A single arginine marks one edge of the binding site studied here, a long, positively charged side chain beside a surface built mostly of helices, where leucines and isoleucines alternate with small polar residues. It belongs to a DNA-binding protein from Gammaproteobacteria, and the binder set against it was a 94-residue minibinder. Both the structures and the effects on binding came from a model that predicts complexes and scores their interfaces; nothing was measured.

Target sequence, possibly one domain of the protein: MPNYHCIIQDRLVPPAIRAQLANSITDIHCSLTGAPRHFVHVLFWPLLPENAFSGGQPAEFAIVKAQIRRGRSKEVKEKMLSEITTLWTSLTGMSKNNLLVSFSEIPGENAMEFGLVLPDPEFDHIWLKENGFIDEVPASGKGTATA

Starting binder sequence: SLGYSAEELAERAAEIEKNFAEATDDPNAKLDLFLLEYEGEYYFIRVIDLLGKVYVVISLPEGYPVDAFTVPLSEKEEMLENLDDIAEEILENR

The two are predicted to dock like this:
Amino acid sequence: MPNYHCIIQDRLVPPAIRAQLANSITDIHCSLTGAPRHFVHVLFWPLLPENAFSGGQPAEFAIVKAQIRRGRSKEVKEKMLSEITTLWTSLTGMSKNNLLVSFSEIPGENAMEFGLVLPDPEFDHIWLKENGFIDEVPASGKGTATA
Amino acid sequence: SLGYSAEELAERAAEIEKNFAEATDDPNAKLDLFLLEYEGEYYFIRVIDLLGKVYVVISLPEGYPVDAFTVPLSEKEEMLENLDDIAEEILENR
């Protein structure tokens, strides 16, 4: 975890753009949280054009829904929203007025990944070490965190 | 060429530049915009410096992207020198 659900239309976000978005969303998340890359999941859900509406009208709208664990700071979340929005609009050419990026937060204990119940982010460096995902923990700073 | 006048292409280019300027607060983010005519069709090529990389996006004039690739920032100038050839090869193979 996290998991990013990107609700899109094929003509607005073709496969080559999806690959770039997925890689760069992963970079943003890991850079801002310290999470290992293999905990970050990005999924694309294409809609037929007739299935997308905004304000009751057909729309070229996209939604990025990210489920993350609780415990990230407001500053980190705001920076993630800003960087993902800029990345998305830059690559797709879509206006920010046609994009929604949002977080939903859950307790770490409400998620299981690799058969293991997840910690809250403040315990990530110990949890990662105890479960064999890393051999060493950074001495200080932002630490290595599970996404 | 039958779908677009020079004035329509200029208006579309201005809209692309405006949307990029509105989308970013990053002072290191940069857009270079090129127009390519290939086999009687127009394409915009958006070259975007963002997050330490250079994204190259080939789009129809309506704004729909058709393909993209990335190069390291250190390779940007060499890529730009060959941009038409690279883009035409991509379009030929799609």

The arginine is the target's R11. Near it lie L12, P14 and E60, followed by a helical stretch that includes I17, Q20, S24 and D27. A second helix presents T86, L87, S90 and L91 and runs into a loop, G93 to K96. The starting binder met this surface with its first helix, its second and third strands, and a loop carrying Y64 and P65. Every mutation below is in the binder.

The first candidate carried Y55→F/L60→E. Y55, on strand 3, hydrogen-bonded to the target's S24 and packed against L87 and L91; L60, in a loop, had no steady target contact. Predicted binding was stronger, and both mutations entered the current lead. F55 still packed on L91 but gave up the S24 hydrogen bond, while E60 formed a salt bridge with R11. Opposite charges probably made E60 useful, though the two changes were not separated.

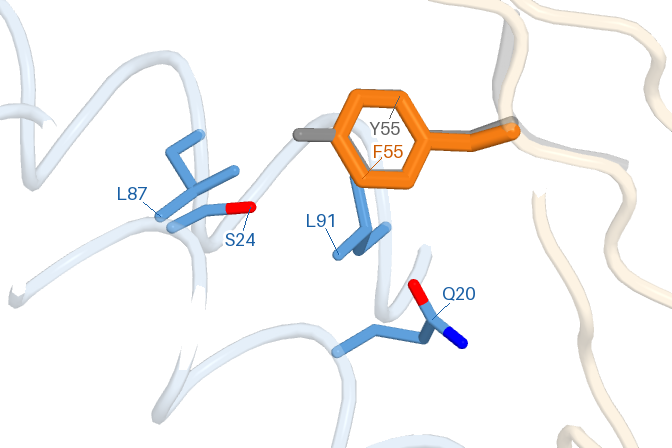
Close-up of Y55→F, with the old side chain in gray, the new one in orange and the target's Q20, S24, L87 and L91 in blue. Each close-up shows one of several predicted models, with close polar atoms joined by dashes; the discussion ignores those that don't recur across predictions.

The next candidate combined F55→A/D67→P. F55 packed on the target's L91, and D67, on strand 4, only grazed A16. The pair ranked far worse, so the lead was unchanged. Neither new residue had a reliable predicted placement against the target. Alanine's loss of the aromatic ring is a likely contributor, but proline at 67 may also have done harm.

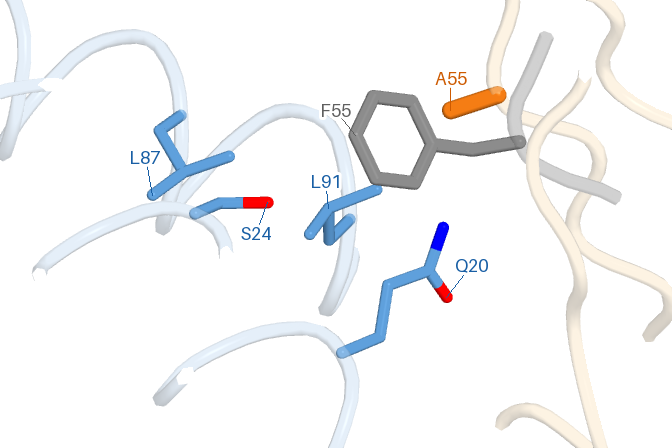
Close-up of F55→A beside the target's Q20, S24, L87 and L91.

A23→S/V66→H followed. A23, on helix 1, made a backbone hydrogen bond to the target's T86, and V66, on strand 4, lightly touched P14. Computed binding was essentially unchanged, and the lead stayed as it was. S23 packed on T89 and its side chain hydrogen-bonded to the backbone of K96; H66 touched P14 no more than valine had. The new polar contact may have been offset by the lost backbone bond.

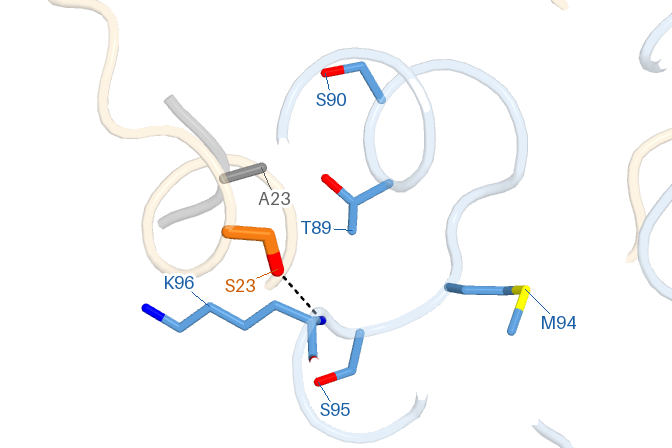
Close-up of A23→S with the target's T89, S90, M94, S95 and K96.

R46→Y was tried alone. From strand 2, the R46 side chain hydrogen-bonded to the backbone of the target's S90 and L91. The candidate ranked worse and was not kept. Y46 made only slight contact with S90, so the tyrosine evidently did not replace the arginine's hydrogen bonds.

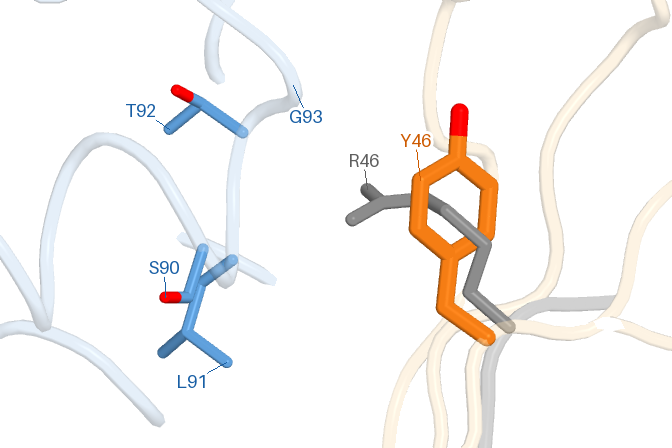
Close-up of R46→Y near the target's S90, L91, T92 and G93.

K53→P/Y64→Q changed two polar anchors. K53, on strand 3, formed a salt bridge with the target's D27; Y64 packed on R11, L12 and E60 and hydrogen-bonded to E60. Computed binding went down sharply, leaving the lead in place. The model gave no trustworthy position for either replacement. Proline cannot supply the positive charge that faced D27, which may explain part of the loss; the share due to glutamine is unknown.

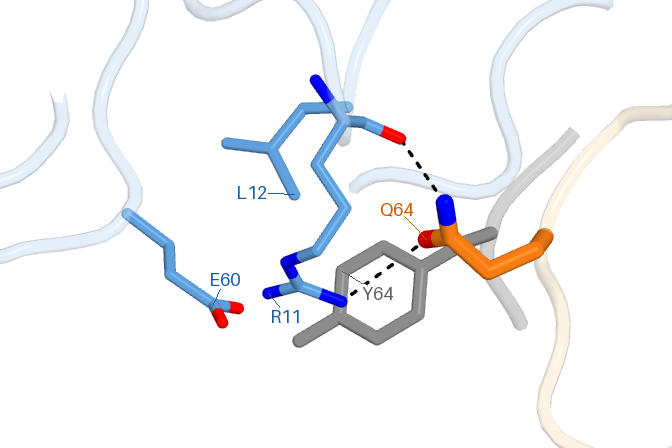
Close-up of Y64→Q around the target's R11, L12 and E60.

A23→N returned to helix 1, where A23 offered the target only its backbone hydrogen bond to T86. Predicted binding was stronger, and N23 joined the current lead. Its backbone now bonded to T89, its side chain hydrogen-bonded to the backbone of K96, and it packed on T89 and S95. As the only change, N23 can be credited with the gain, probably because its polar amide suited this polar stretch of the target.

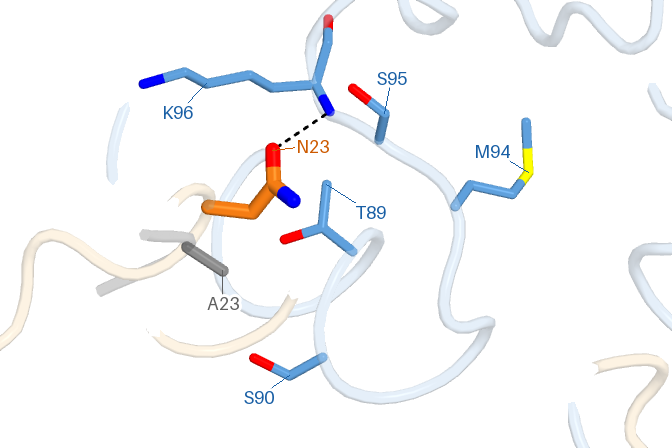
Close-up of A23→N with the target's T89, S90, M94, S95 and K96.

V57→K/P65→A altered two nonpolar contacts. V57, on strand 3, packed on the target's I17, while P65 packed on L12, P14 and I17. The candidate ranked far worse and was dropped. K57 still packed on I17 and its side chain reached the backbone of L91, but A65 made only light contacts with P14, A16 and I17. Elsewhere, R46 lost its hydrogen bonds to S90 and L91. Alanine's smaller surface probably hurt, although the lysine cannot be excluded.

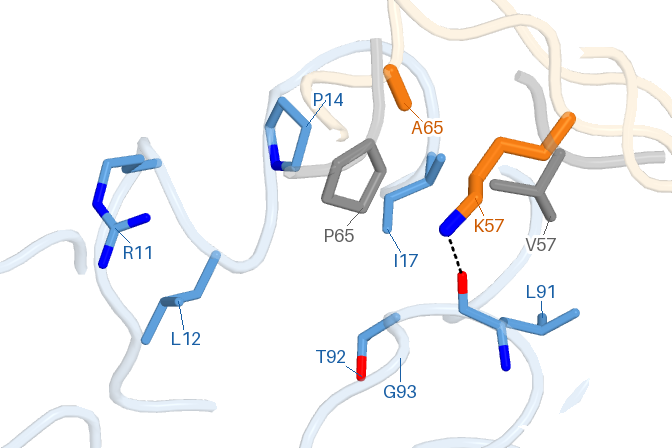
Close-up of V57→K/P65→A with the target's R11, L12, P14, I17, L91, T92 and G93.

In K53→F/F55→A, the lysine was again paired with the target's D27, and F55 packed on S24 and L91. Predicted binding was far weaker, and the lead did not change. F53 lightly touched S24 and L87, A55 barely met L91, and V57 lost its packing on I17. The pair had given up both a charge opposite D27 and an aromatic ring near L91, a plausible joint cause.

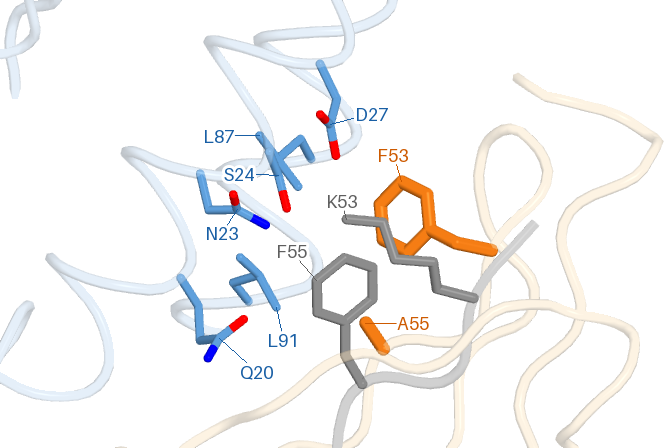
Close-up of K53→F/F55→A with the target's Q20, N23, S24, D27, L87 and L91.

I48→L/F55→K came next. I48, on strand 2, packed on the target's S90, and F55 on S24 and L91. The candidate ranked worse, so neither mutation was carried forward. L48 kept the S90 contact; K55 hydrogen-bonded to S24 and packed on L87 and L91. These contacts look adequate on paper, but a charged group beside leucines may be costly.

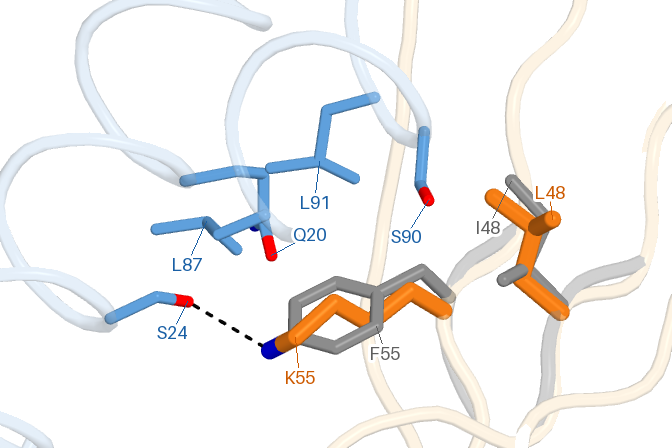
Close-up of I48→L/F55→K near the target's Q20, S24, L87, S90 and L91.

With L50→M/E60→A, the strand 2 leucine that packed on the target's T86 and L87 was exchanged, along with the glutamate bridged to R11. Computed binding went down, and the lead was retained. M50 kept both contacts and added S90, whereas A60 had no steady contact. Loss of the charge pair with R11 is the likelier reason, though not an isolated one.

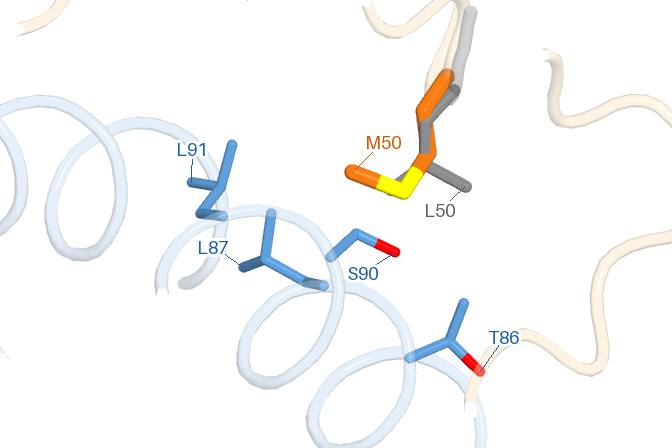
Close-up of L50→M with the target's T86, L87, S90 and L91.

N23→T/V71→L tested the helix 1 asparagine, with its contacts to T89, S95 and K96, together with a strand 4 valine that had no steady target contact. Predicted binding was weaker; the lead kept N23 and V71. T23 packed only on T89, and L71 remained without a steady contact. The missing hydrogen bonds at 23 probably mattered.

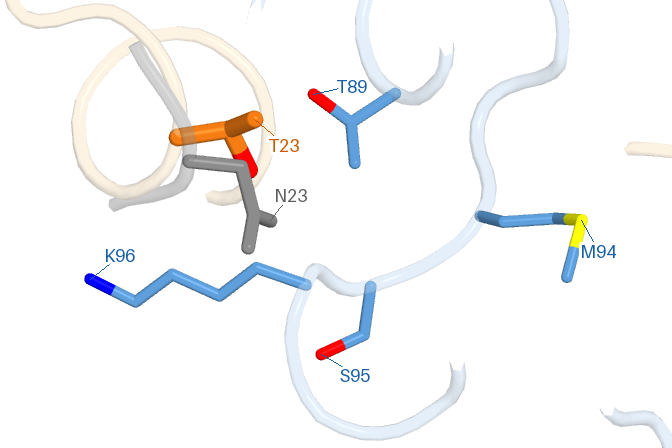
Close-up of N23→T beside the target's T89, M94, S95 and K96.

The same threonine then appeared in N23→T/P65→F, where P65 had been packing on the target's L12, P14 and I17. This candidate ranked far worse and was set aside. T23 kept a backbone bond to T89 and packed on T89 and G93, while F65 packed on P14 and T92 but lost L12 and I17. Contacts from E22, I48 and L50 were also lost. The bulkier ring may have fitted poorly, but the pair leaves this open.

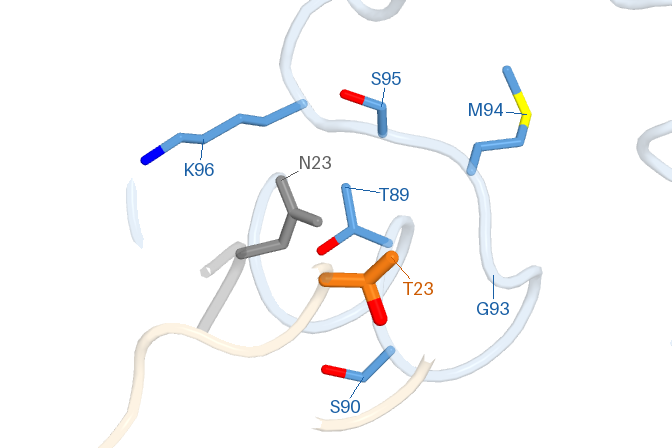
Close-up of N23→T with the target's T89, S90, G93, M94, S95 and K96.

R46→K/D67→S took up the strand 2 arginine, bonded to the backbone of the target's S90 and L91, and the strand 4 aspartate grazing A16. Computed binding went up, and K46 and S67 entered the lead. K46 kept the S90 bond but not the one to L91; S67 lightly touched A16 and I17. F55 gained packing on L87 while V57 lost I17. These mixed contacts do not explain the improvement.

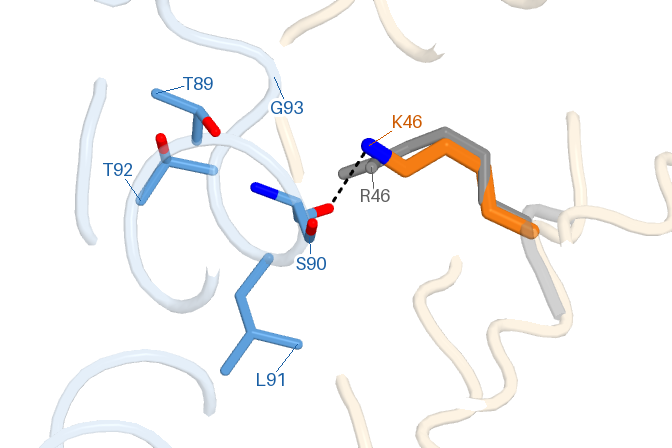
Close-up of R46→K near the target's T89, S90, L91, T92 and G93.

N23→A/E62→D removed the asparagine's side chain, by then also hydrogen-bonded to the target's S95, and shortened a loop glutamate without steady contact. The candidate ranked worse, and the lead stood. A23 retained only a backbone bond, now to T86, while D62 formed a salt bridge with R11 and F20 packed on S90. The added charge pair apparently did not make up for the lost amide contacts.

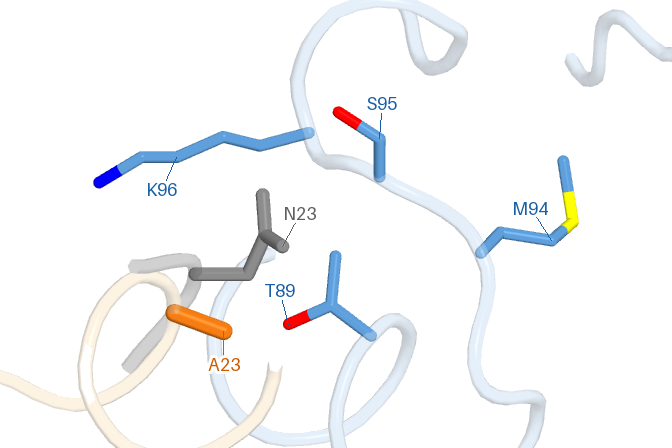
Close-up of N23→A with the target's T89, M94, S95 and K96.

L50→Y/A68→G paired the strand 2 leucine on the target's T86 and L87 with a strand 4 alanine lightly touching A16, I17 and Q20. Predicted binding was stronger, so Y50 and G68 became part of the lead. Both positions kept the same target partners. Elsewhere, F20 packed on S90, D25 formed a salt bridge with K96, and D26 packed on T86, while P65 lost T92. The larger aromatic surface of Y50 may have helped, but glycine's share is unresolved.

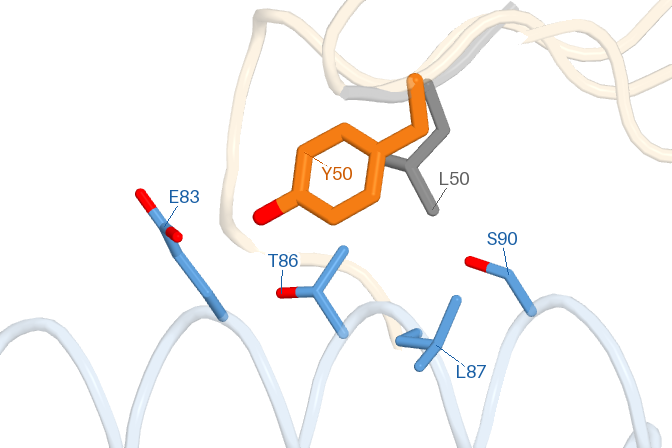
Close-up of L50→Y beside the target's E83, T86, L87 and S90.

N23→Y/I48→F enlarged two side chains: N23, with its contacts to T89, S95 and K96, and I48, which packed on the target's S90 and L91. The candidate ranked worse and was not adopted. Y23 packed on T89, G93, M94 and S95 and hydrogen-bonded to the backbone of S95; F48 kept its partners. However, N19, F20 and D26 each lost a contact. The tyrosine's bulk may have disturbed its neighbours.

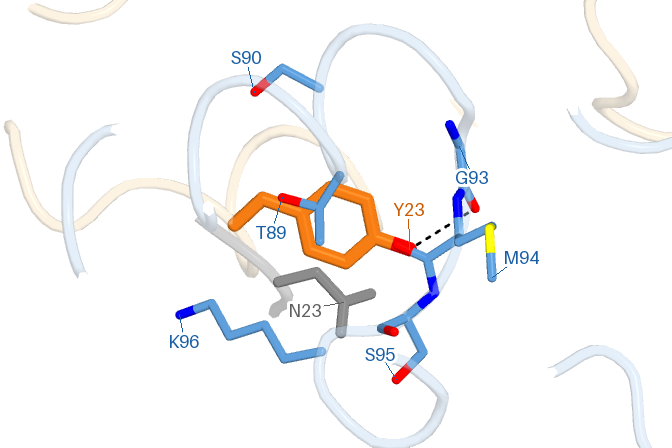
Close-up of N23→Y near the target's T89, S90, G93, M94, S95 and K96.

D25→S, in the loop after helix 1, removed the aspartate that formed a salt bridge with the target's K96. The candidate ranked about level with the lead, which was left unchanged. S25 had no steady target contact, so this charge pair seems to have added little to the prediction.

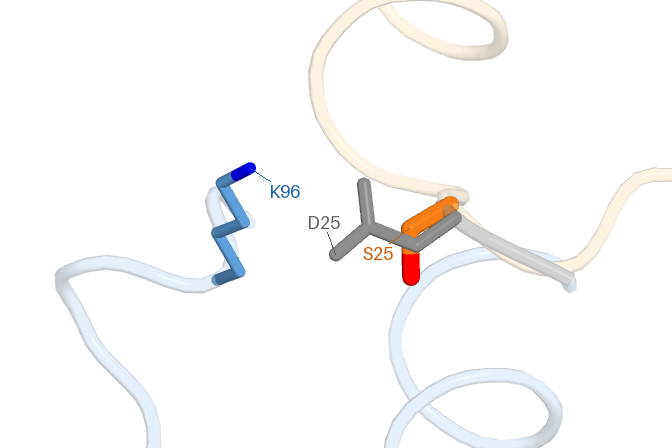
Close-up of D25→S beside the target's K96.

The overall best was therefore the lead formed with Y50 and G68, which also carried F55, E60, N23, K46 and S67. It ranked far better than the starting design.

Final binder sequence: SLGYSAEELAERAAEIEKNFAENTDDPNAKLDLFLLEYEGEYYFIKVIDYLGKVFVVISEPEGYPVSGFTVPLSEKEEMLENLDDIAEEILENR

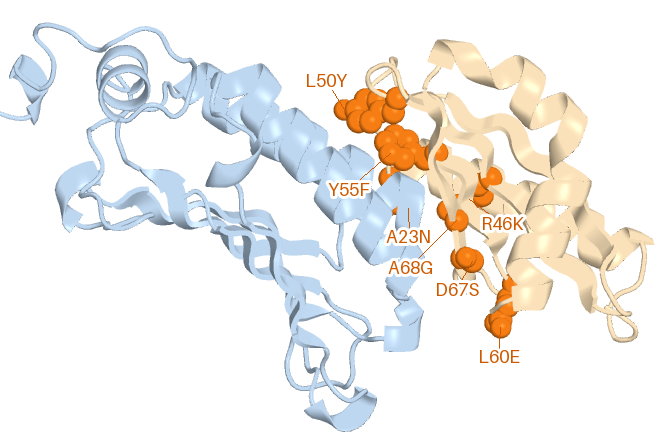
The whole final complex, with the target in pale blue, the binder in pale orange and the side chains that differ from the start as orange spheres.

For this target, the predictions favor a binder that matches polar and nonpolar patches separately. Asparagine is the best-supported choice at 23, where its side chain meets the loop around S95 and K96; alanine, threonine and tyrosine all accompanied weaker predictions, and serine brought no gain. An aromatic residue suits 55, facing L87 and L91, while alanine and lysine there fared poorly, always alongside another change. Position 46 favors a positively charged side chain that reaches the backbone of S90, and tyrosine alone was worse. Lysine at 53, opposite D27, and glutamate at 60, opposite R11, are sensible charge matches, though neither was isolated. Tyrosine at 50 and proline at 65 are favored more tentatively, the latter against L12, P14 and I17. The predictions advise against trimming these nonpolar contacts or removing the charges that face D27 and R11, but the salt bridge from 25 to K96 appears dispensable.